Side-chain requirements for an antibody against a Streptomyces NarL-family regulator

A site made of short helices and loops presents several kinds of chemistry at once. On this target, a NarL-family nitrate/nitrite response regulator from Streptomyces, charged arginines lie beside exposed backbone and a patch of nonpolar side chains. A binder has to cover the nonpolar surface while replacing the water it strips from the polar groups.

The target sequence is: MHPSHAGDQRENGRRQPDFAALTRRETQVLALLASGQPNRSLARQLGISERTVRAHITSLTRKLGIPTRIEAALLAFQYRDTLSAP

The starting antibody Fv is: VH: EVQLVESGGGLVQPGRSLRLSCTASGFTLSKYQMSWVRQAPGKGLEWVAEINANKYSPHTEYAESVKGRFTISRDDSKSIVYLQMNSLRTEDTALYYCTRDDLVSSVTHNIFYYLMDVWGKGTTVTVSS VL: DIQMTQSPSSVSASVGDRVTITCRASQSVLALLNWYQQKPGKAPKLLIYAANNLLSGVPSRFSGSGSGTDFTLTISSLQPEDFASYFCQQILSDPLTFGGGTKVEME

A model of the two together, with the target as the first chain:
């Protein structure tokens, strides 16, 4: 089984978010948002400051074209097991 | 089908420059992060640089040992990734691999991962007087 | 930087043997650790991602375990094609770092 590829394949014609535009840290923050944990917990797990976590959330939401942290968490939850495109 | 082919390696004197090319085929380059990894003769692997797939302003990162001397870039219209290597040193002598970095997810760990799932055969850079 | 210490540096083994390779990180990398196989003159191949996930097409005799700082790659019954070098790699933070490698060679 190929690892899933974020970005292209769609079910029902909906456009998949452009996850490949995110940096490594932004993908890590996005994935952890799906757990519903507060920024302090995310910062502790990643070994970075809360200020840095907030900056990553701001950047990733802008890159994905979504307005809120809550919507980013829902997006991460929705796509957490997406498979690679061939 | 999916292939990465590196080129541009050779023998150069310290202080000189080389530009490596990585030609991608069998996939749409613009959708993938790409990296360079090197392996000195008889040694382990060292990550060198990465460039993500942000269409507007690609993010780049470099190993400290090459920062300021090497520049990774991409031309998605030609399906090529470059590594410009300036001020080469003897310790830069290595086989240089290009990698495709696929972003995948794992429910088990709640993490999106960049995985080096395709590697080229490498191109050899020898820096010697 | 996160240092990855791999052991043993080499192991002599026979076909059918169980081989265990360990990788220790200087600080927690969560489960963000990959394993690669590299044969002489060839590029590395990804075997296992995120500590314990086998890449499609990798034989089930390969398995990975661990989290935090201590990780293990196990080959349950060594086959002739498994004589190679194996590397771990942490992918939590830049600079991405690899272990020094373990060469599995015929006894």
């Amino acid at each position: 089984m190929h690892p899933s590829h974020a970005g292209d394949q769609r079910e029902n014609g909906r456009r998949q978010p452009d996850f490949a535009a995110l940096t490594r840290r932004e993908t890590q923050v996005l994935a952890l948002l799906a757990s519903g944990q507060p920024n302090r917990s995310l910062a502790r797990q990643l070994g970075i400051s809360e200020r840095t976590v907030r900056a990553h959330i701001t950047s990733l939401t802008r890159k994905l074209g979504i307005p809120t942290r809550i919507e980013a968490a829902l997006l991460a939850f929705q796509y957490r097991d997406t498979l690679s495109a061939p | 089908e999916v292939q990465l082919v590196e080129s541009g390696g050779g023998l150069v004197q310290p202080g000189r420059s080389l530009r490596l090319s990585c030609t991608a085929s069998g996939f749409t380059l613009s959708k993938y992060q790409m990296s360079w990894v090197r392996q000195a003769p008889g040694k382990g692997l060292e990550w060198v640089a990465e460039i993500n797939a942000n269409k507007y302003s690609p993010h780049t990162e470099y190993a400290e040992s090459v920062k300021g001397r090497f520049t990774i870039s991409r031309d998605d219209s030609k399906s090529i990734v470059y590594l410009q290597m300036n001020s080469l040193r003897t310790e830069d002598t290595a086989l240089y691999y290009c990698t495709r970095d696929d972003l995948v997810s794992s429910v088990t760990h709640n993490i999106f991962y960049y995985l080096m799932d395709v590697w080229g055969k490498g191109t050899t850079v020898t820096v010697s007087s | 930087d996160i240092q990855m210490t791999q052991s043993p540096s080499s192991v002599s083994a026979s076909v059918g043997d169980r081989v265990t390779i360990t990788c220790r990180a200087s600080q927690s990398v969560l489960a963000l650790l990959n394993w690669y196989q590299q044969k002489p003159g060839k590029a590395p191949k990804l075997l296992i991602y995120a500590a314990n996930n086998l890449l499609s097409g990798v034989p089930s005799r390969f398995s990975g375990s661990g989290s935090g700082t201590d990780f293990t790659l196990t080959i349950s019954s060594l086959q002739p094609e498994d004589f190679a070098s194996y590397f771990c790699q942490q992918i939590l933070s830049d600079p991405l770092t690899f272990g020094g490698g373990t060469k599995v060679e015929m006894e």

All structures and binding outcomes described here come from computational prediction, and none has been measured. Binder residues are marked HC (heavy chain) or LC (light chain) and numbered sequentially along each chain. Each design is built on, and compared with, the best so far, called the template.

The short version for HC I111->Y with HC Y114->D is that binding is likely far worse. In the template, HC Y114 of CDR-H3 hydrogen-bonds to the backbone of target A20 and L22 and rests against target R24 and T27, while HC I111 only grazes target A31 and L32. The variant cannot be placed reliably, but aspartate is probably too short to do the work of tyrosine.

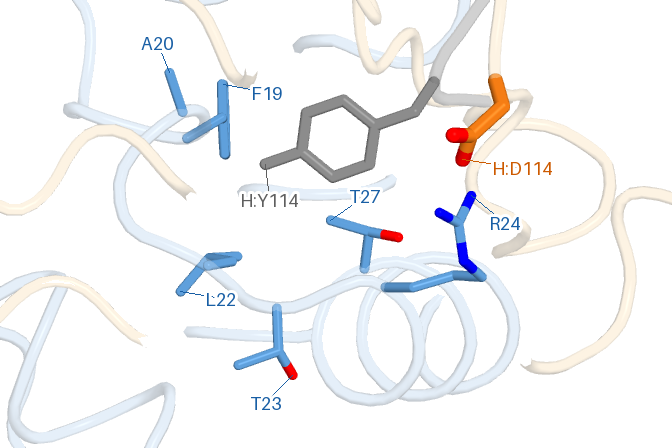
HC Y114->D is laid onto the template's pose near target A20, L22, R24 and T27, with the old side chain gray, the new one orange and target residues blue. These views use one predicted model apiece and draw its polar contacts as dashes; the text goes by what most predictions agree on, which may be fewer bonds.

For HC I111->R with LC L55->S, the predicted binding outlook is negative. The arginine remains at the fringe of target A31 and L32 and also brushes target Q45, and LC position 55, in CDR-L2, makes no lasting contact in either form. A charge beside nonpolar residues may be costly, although the contacts change too little to establish this.

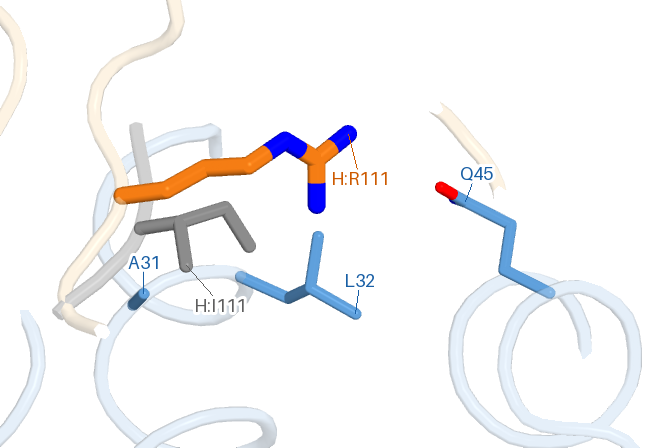
HC I111->R is shown with target A31, L32 and Q45.

In the presence of HC N52->D and HC F112->Y, modelled binding appears greatly diminished. HC N52 of CDR-H2 ordinarily hydrogen-bonds to the backbone of target A21 and L22, and HC F112 of CDR-H3 sits among target F19, T27, L30 and Y79. No dependable complex emerges. Aspartate lacks the amide's hydrogen-bond donor and tyrosine brings a hydroxyl to a largely nonpolar patch, so either could be responsible.

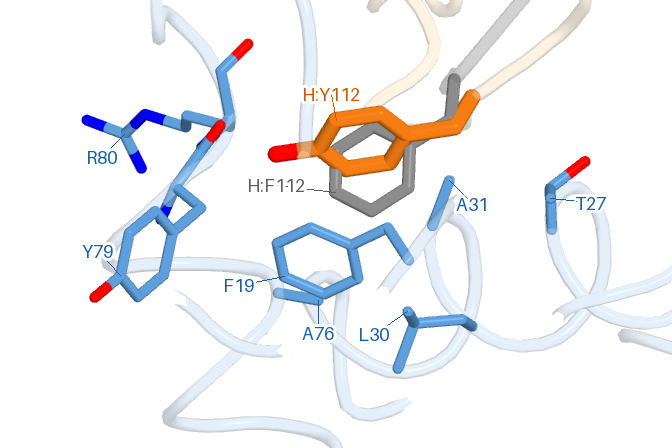
HC F112->Y is overlaid on the template's pose among target F19, T27, L30 and Y79.

For this binder, HC N54->I with LC L96->D is predicted to hinder binding severely. The template sets HC N54 against target A21 and LC L96, in CDR-L3, against target R24. The variant's placement is uncertain. Although aspartate might seem suited to an arginine, target R24 already pairs with HC E50 and LC D94, and another acid may crowd like charges while removing nonpolar support.

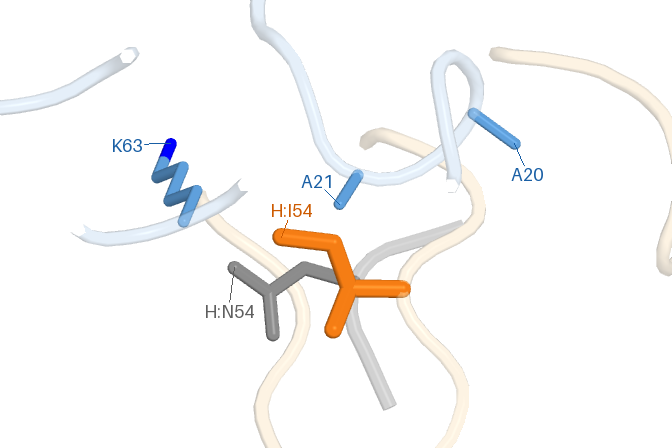
HC N54->I is shown with target A20, A21 and K63.

Introducing HC L115->G and LC I91->L keeps the computed affinity about the same. HC position 115 has no persistent contact before or after. LC I91 only skims target R24 and Q28, whereas the leucine's backbone hydrogen-bonds to target Q28. However, the binder shifts, parting HC L103 from target T27, HC V107 from target D81, and HC S105 from its hydrogen bond to the backbone of target R80. Gain and losses may cancel, and the template is retained.

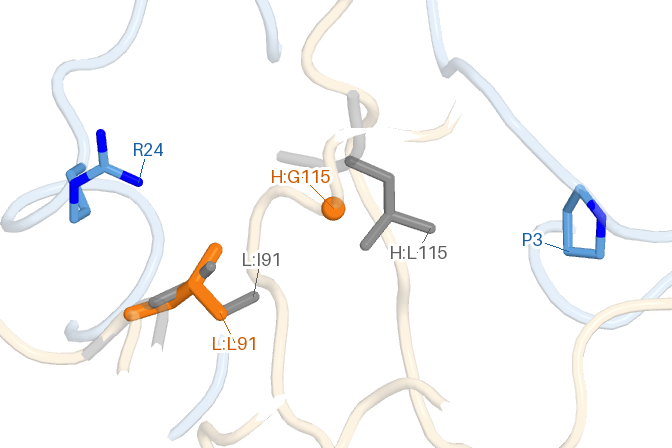
LC I91->L and HC L115->G are shown with target P3 and R24.

Here HC K31->Y and HC E50->D are examined, and predicted binding is sharply diminished. In the template, HC K31 of CDR-H1 lies just within reach of target D8 and A20, while HC E50 of CDR-H2 forms a salt bridge with target R24. Aspartate keeps the charge but is a methylene shorter and may not span the gap, though there is no trustworthy structure to confirm it.

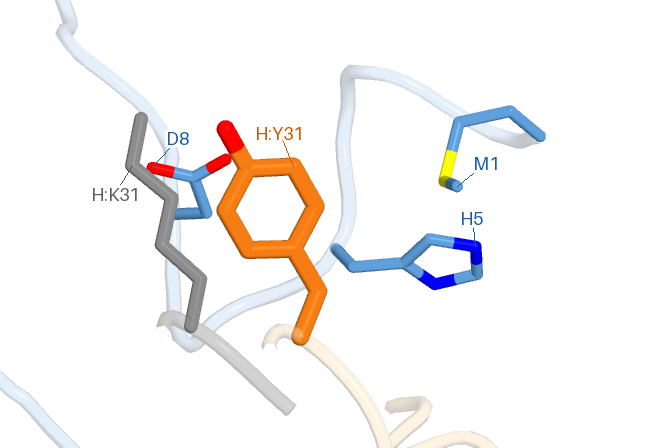
HC K31->Y is shown with target M1, H5 and D8.

In short, HC Y114->W with LC L92->Y likely gives worse binding. Tryptophan lies against target A20, R24 and T27 but forfeits the hydrogen bonds to the backbone of target A20 and L22. LC Y92 keeps the bond from its own backbone to target Q28, adds bonds to the backbone of target Q45 and L46, and leans on the latter residue. The HC loss seems to outweigh these LC gains.

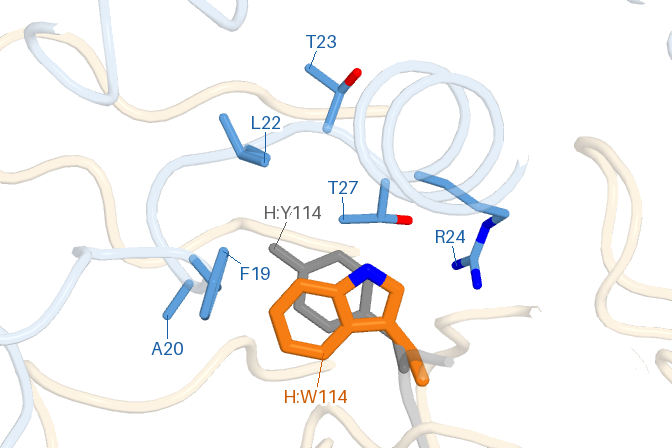
HC Y114->W is shown with target A20, L22, R24 and T27.

The computed binding outlook for HC I111->V with LC L92->D is strongly negative. Valine trims a residue that scarcely reaches target A31 and L32, and aspartate replaces the leucine whose backbone bonds to target Q28. The variant finds no well-defined position. Since a backbone bond does not itself require leucine, the difficulty may be a charge near the nonpolar target L46.

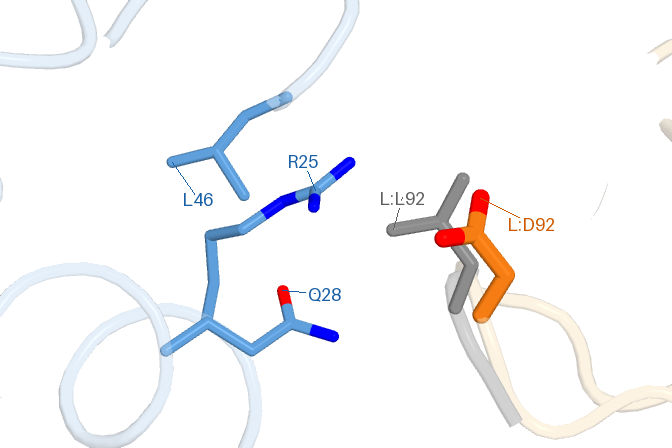
LC L92->D is shown with target R25, Q28 and L46.

With HC S105->A and LC L55->Q present, predicted binding appears much weaker. HC S105 of CDR-H3 normally touches target R80 and hydrogen-bonds to the backbone of target R80 and D81, whereas LC L55 has no stable contact. The new complex is too uncertain to interpret, but loss of the serine hydroxyl is the more plausible cause.

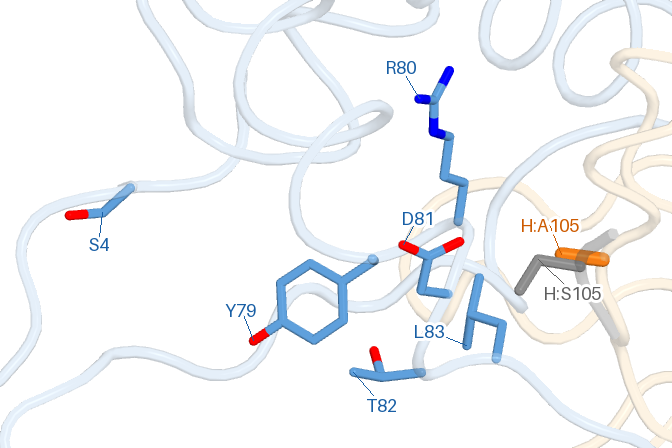
HC S105->A is shown with target Y79, R80, D81 and L83.

Together, HC S105->V and LC L96->F are expected to hinder binding greatly. Valine likewise has no hydroxyl for the backbone of target R80 and D81, and phenylalanine adds bulk where leucine fits against target R24. In the absence of a credible bound arrangement, both remain possible explanations.

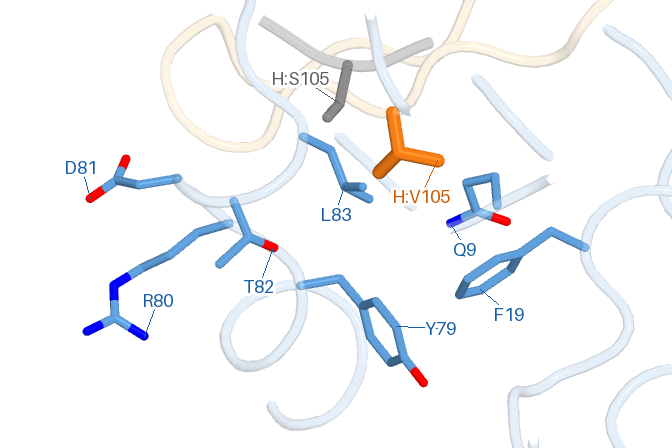
HC S105->V is shown with target Y79, R80, D81 and L83.

Introducing HC Y32->S and HC N52->W lowers the predicted affinity by a wide margin. HC Y32 makes no sustained target contact, though it may support CDR-H1. Tryptophan probably cannot fit where the small amide of HC N52 meets the backbone of target A21 and L22, but the variant's geometry is unresolved.

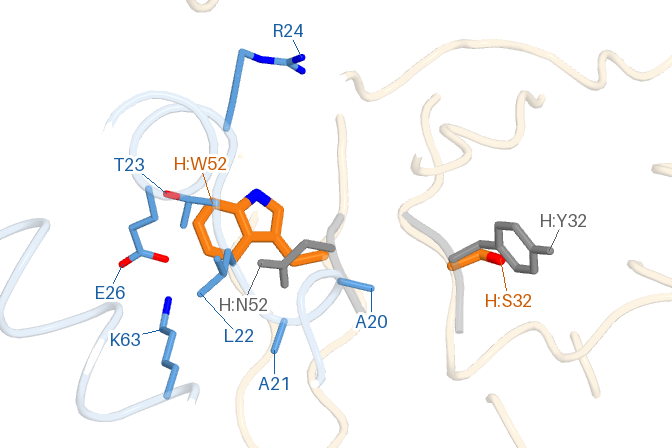
HC N52->W and HC Y32->S are overlaid on the template's pose near target A21, L22, T23 and R24.

When HC L103->F and LC L55->Y are examined, modelled binding is diminished. HC L103 of CDR-H3 contacts target F19 and T27, and phenylalanine retains only the latter. HC Y114 also loses its packing against target R24, which suggests that the larger ring disturbs the loop. LC position 55 still does not engage the target.

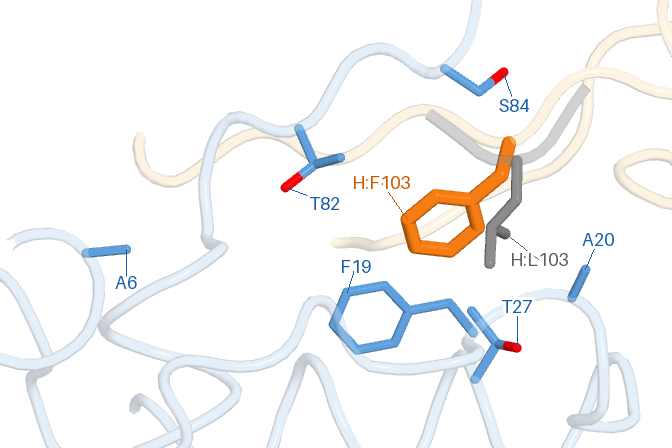
HC L103->F is shown with target F19, A20 and T27.

The short version for HC Y114->H with LC L32->V is likely worse binding. Histidine makes only glancing contact with target R24 and T27 and loses the bonds to the target backbone, presumably for lack of reach. In CDR-L1, valine gives up the faint contact of LC L32 with target Q28. Elsewhere, HC L103 comes away from target T27.

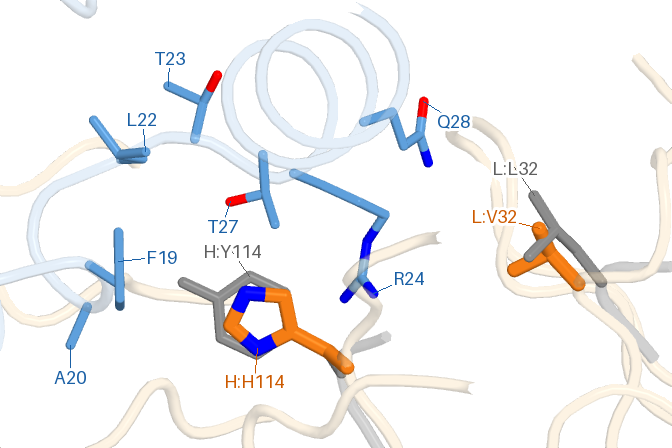
HC Y114->H and LC L32->V are shown with target A20, L22, R24, T27 and Q28.

For HC E50->D with HC L103->I, the predicted binding outlook is very poor. The shorter acid again puts the salt bridge with target R24 at risk, and isoleucine branches differently from the leucine that meets target F19 and T27. No reliable complex is obtained. Both designs containing HC D50 fare badly, which implicates it without isolating it.

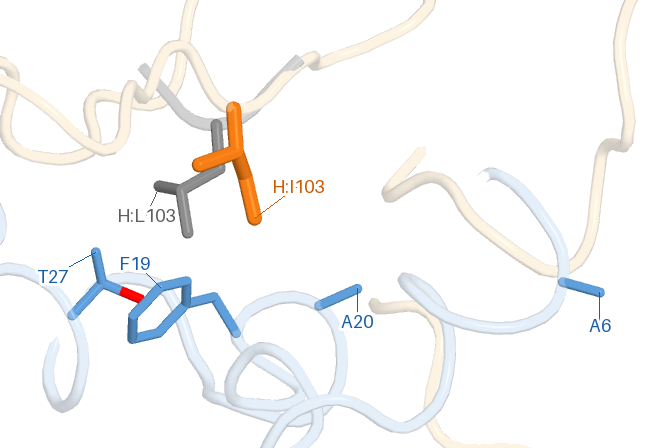
HC L103->I is shown with target F19, A20 and T27.

In the presence of HC I111->L and LC I91->L, computed binding appears enhanced. HC L111 touches target A31 and L32 as lightly as isoleucine does, but its neighbour HC N110 gains a hydrogen bond to target R80. LC L91 again exchanges marginal contacts for a bond from its backbone to target Q28, now without the losses seen alongside HC L115->G. Moving the side-chain branch away from the backbone may let the loops settle better. Both substitutions enter the template.

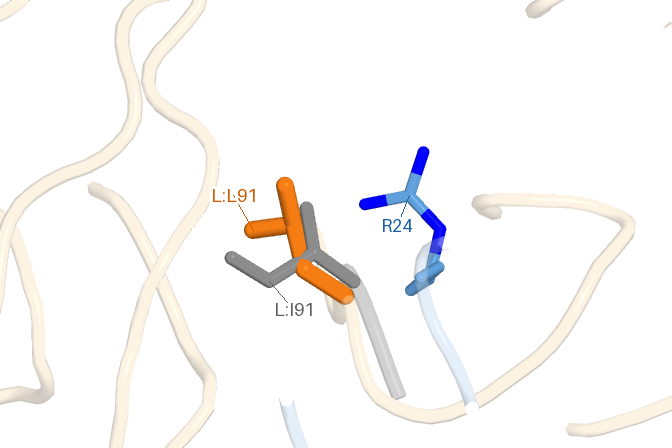
LC I91->L is shown with target R24.

For this template, HC Q33->F with HC S105->P is predicted to hinder binding. In CDR-H1, HC Q33 hardly reaches target R24, whereas phenylalanine covers target A20, T23 and R24. HC D101 also gains a salt bridge with target R24. Proline keeps the serine's contact with target L83 in this template but loses both its packing and its hydrogen bond at target R80. HC F112 trades target A76 for F19, HC V107 leaves target D81, and HC Y114 loses its bond to the backbone of target L22. A proline-induced distortion of CDR-H3 could explain the result, and the template stands.

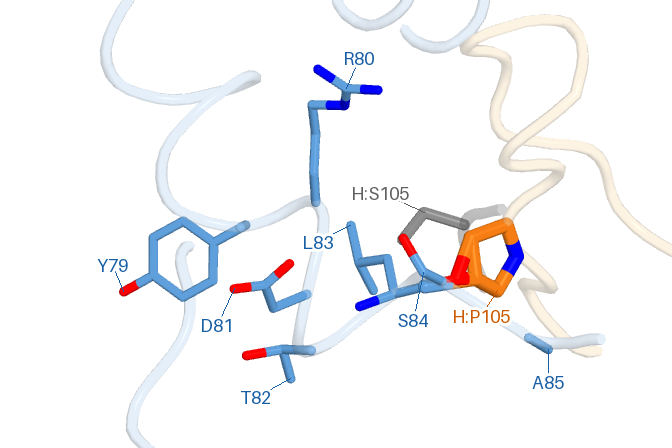
HC S105->P is shown with target R80, D81, L83 and S84.

Introducing HC Q33->F with LC L92->F raises the predicted affinity. HC F33 again spreads over target A20, T23 and R24, while LC F92 preserves its backbone bond to target Q28 and adds packing against target L46. HC N54 gains a bond to the backbone of target A21. HC Y114 bonds to the backbone of target F19 instead of L22, and replaces its packing against target R24 with a bond from its own backbone. HC L103 loses contact with target T27. The surface covered by the two rings plausibly explains the gain, though neither is tested alone, and both are kept.

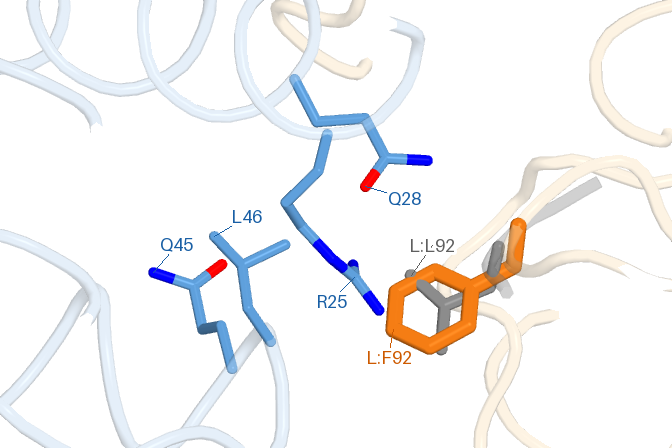
LC L92->F is shown with target R25, Q28, Q45 and L46.

The best design overall therefore carries HC Q33->F, HC I111->L, LC I91->L and LC L92->F. It is predicted to bind far better than the starting Fv, with moderate confidence in the modelled interface.

Its sequence is: VH: EVQLVESGGGLVQPGRSLRLSCTASGFTLSKYFMSWVRQAPGKGLEWVAEINANKYSPHTEYAESVKGRFTISRDDSKSIVYLQMNSLRTEDTALYYCTRDDLVSSVTHNLFYYLMDVWGKGTTVTVSS VL: DIQMTQSPSSVSASVGDRVTITCRASQSVLALLNWYQQKPGKAPKLLIYAANNLLSGVPSRFSGSGSGTDFTLTISSLQPEDFASYFCQQLFSDPLTFGGGTKVEME

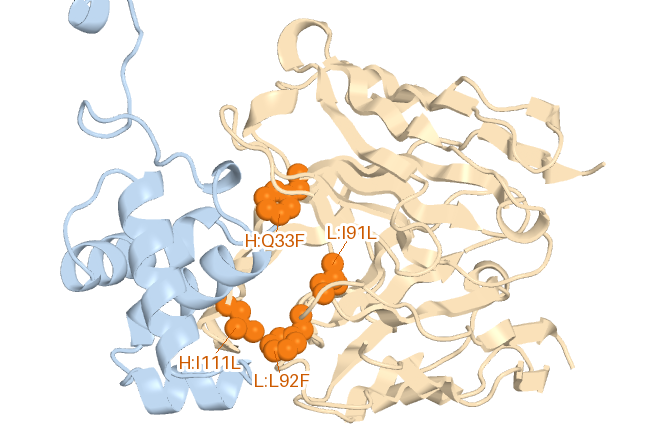
The whole final complex is shown with the target pale blue, the binder pale orange and the side chains that differ from the start as orange spheres.

The predictions favor a binder that surrounds target R24 with glutamate at HC 50, aspartate at LC 94 and leucine at LC 96, and that meets exposed target backbone with hydrogen-bond donors of suitable length: asparagine at HC 52 and 54, serine at HC 105 and tyrosine at HC 114. The nonpolar surface is served by HC L103 against target F19 and L83, and by HC F112 against target L30, A31, A76 and L83. Around this core they favor phenylalanine at HC 33 and LC 92, and leucine at HC 111 and LC 91.

Because the substitutions come in pairs, each individual warning is an inference. With that limit, the predictions argue against shortening HC E50, removing the hydroxyl of HC S105, replacing HC N52 or HC Y114, reshaping HC L103 or LC L96, and placing charge at HC 111, LC 92 or LC 96. They favor extending nonpolar coverage while keeping the side chains that supply the salt bridges and hydrogen bonds.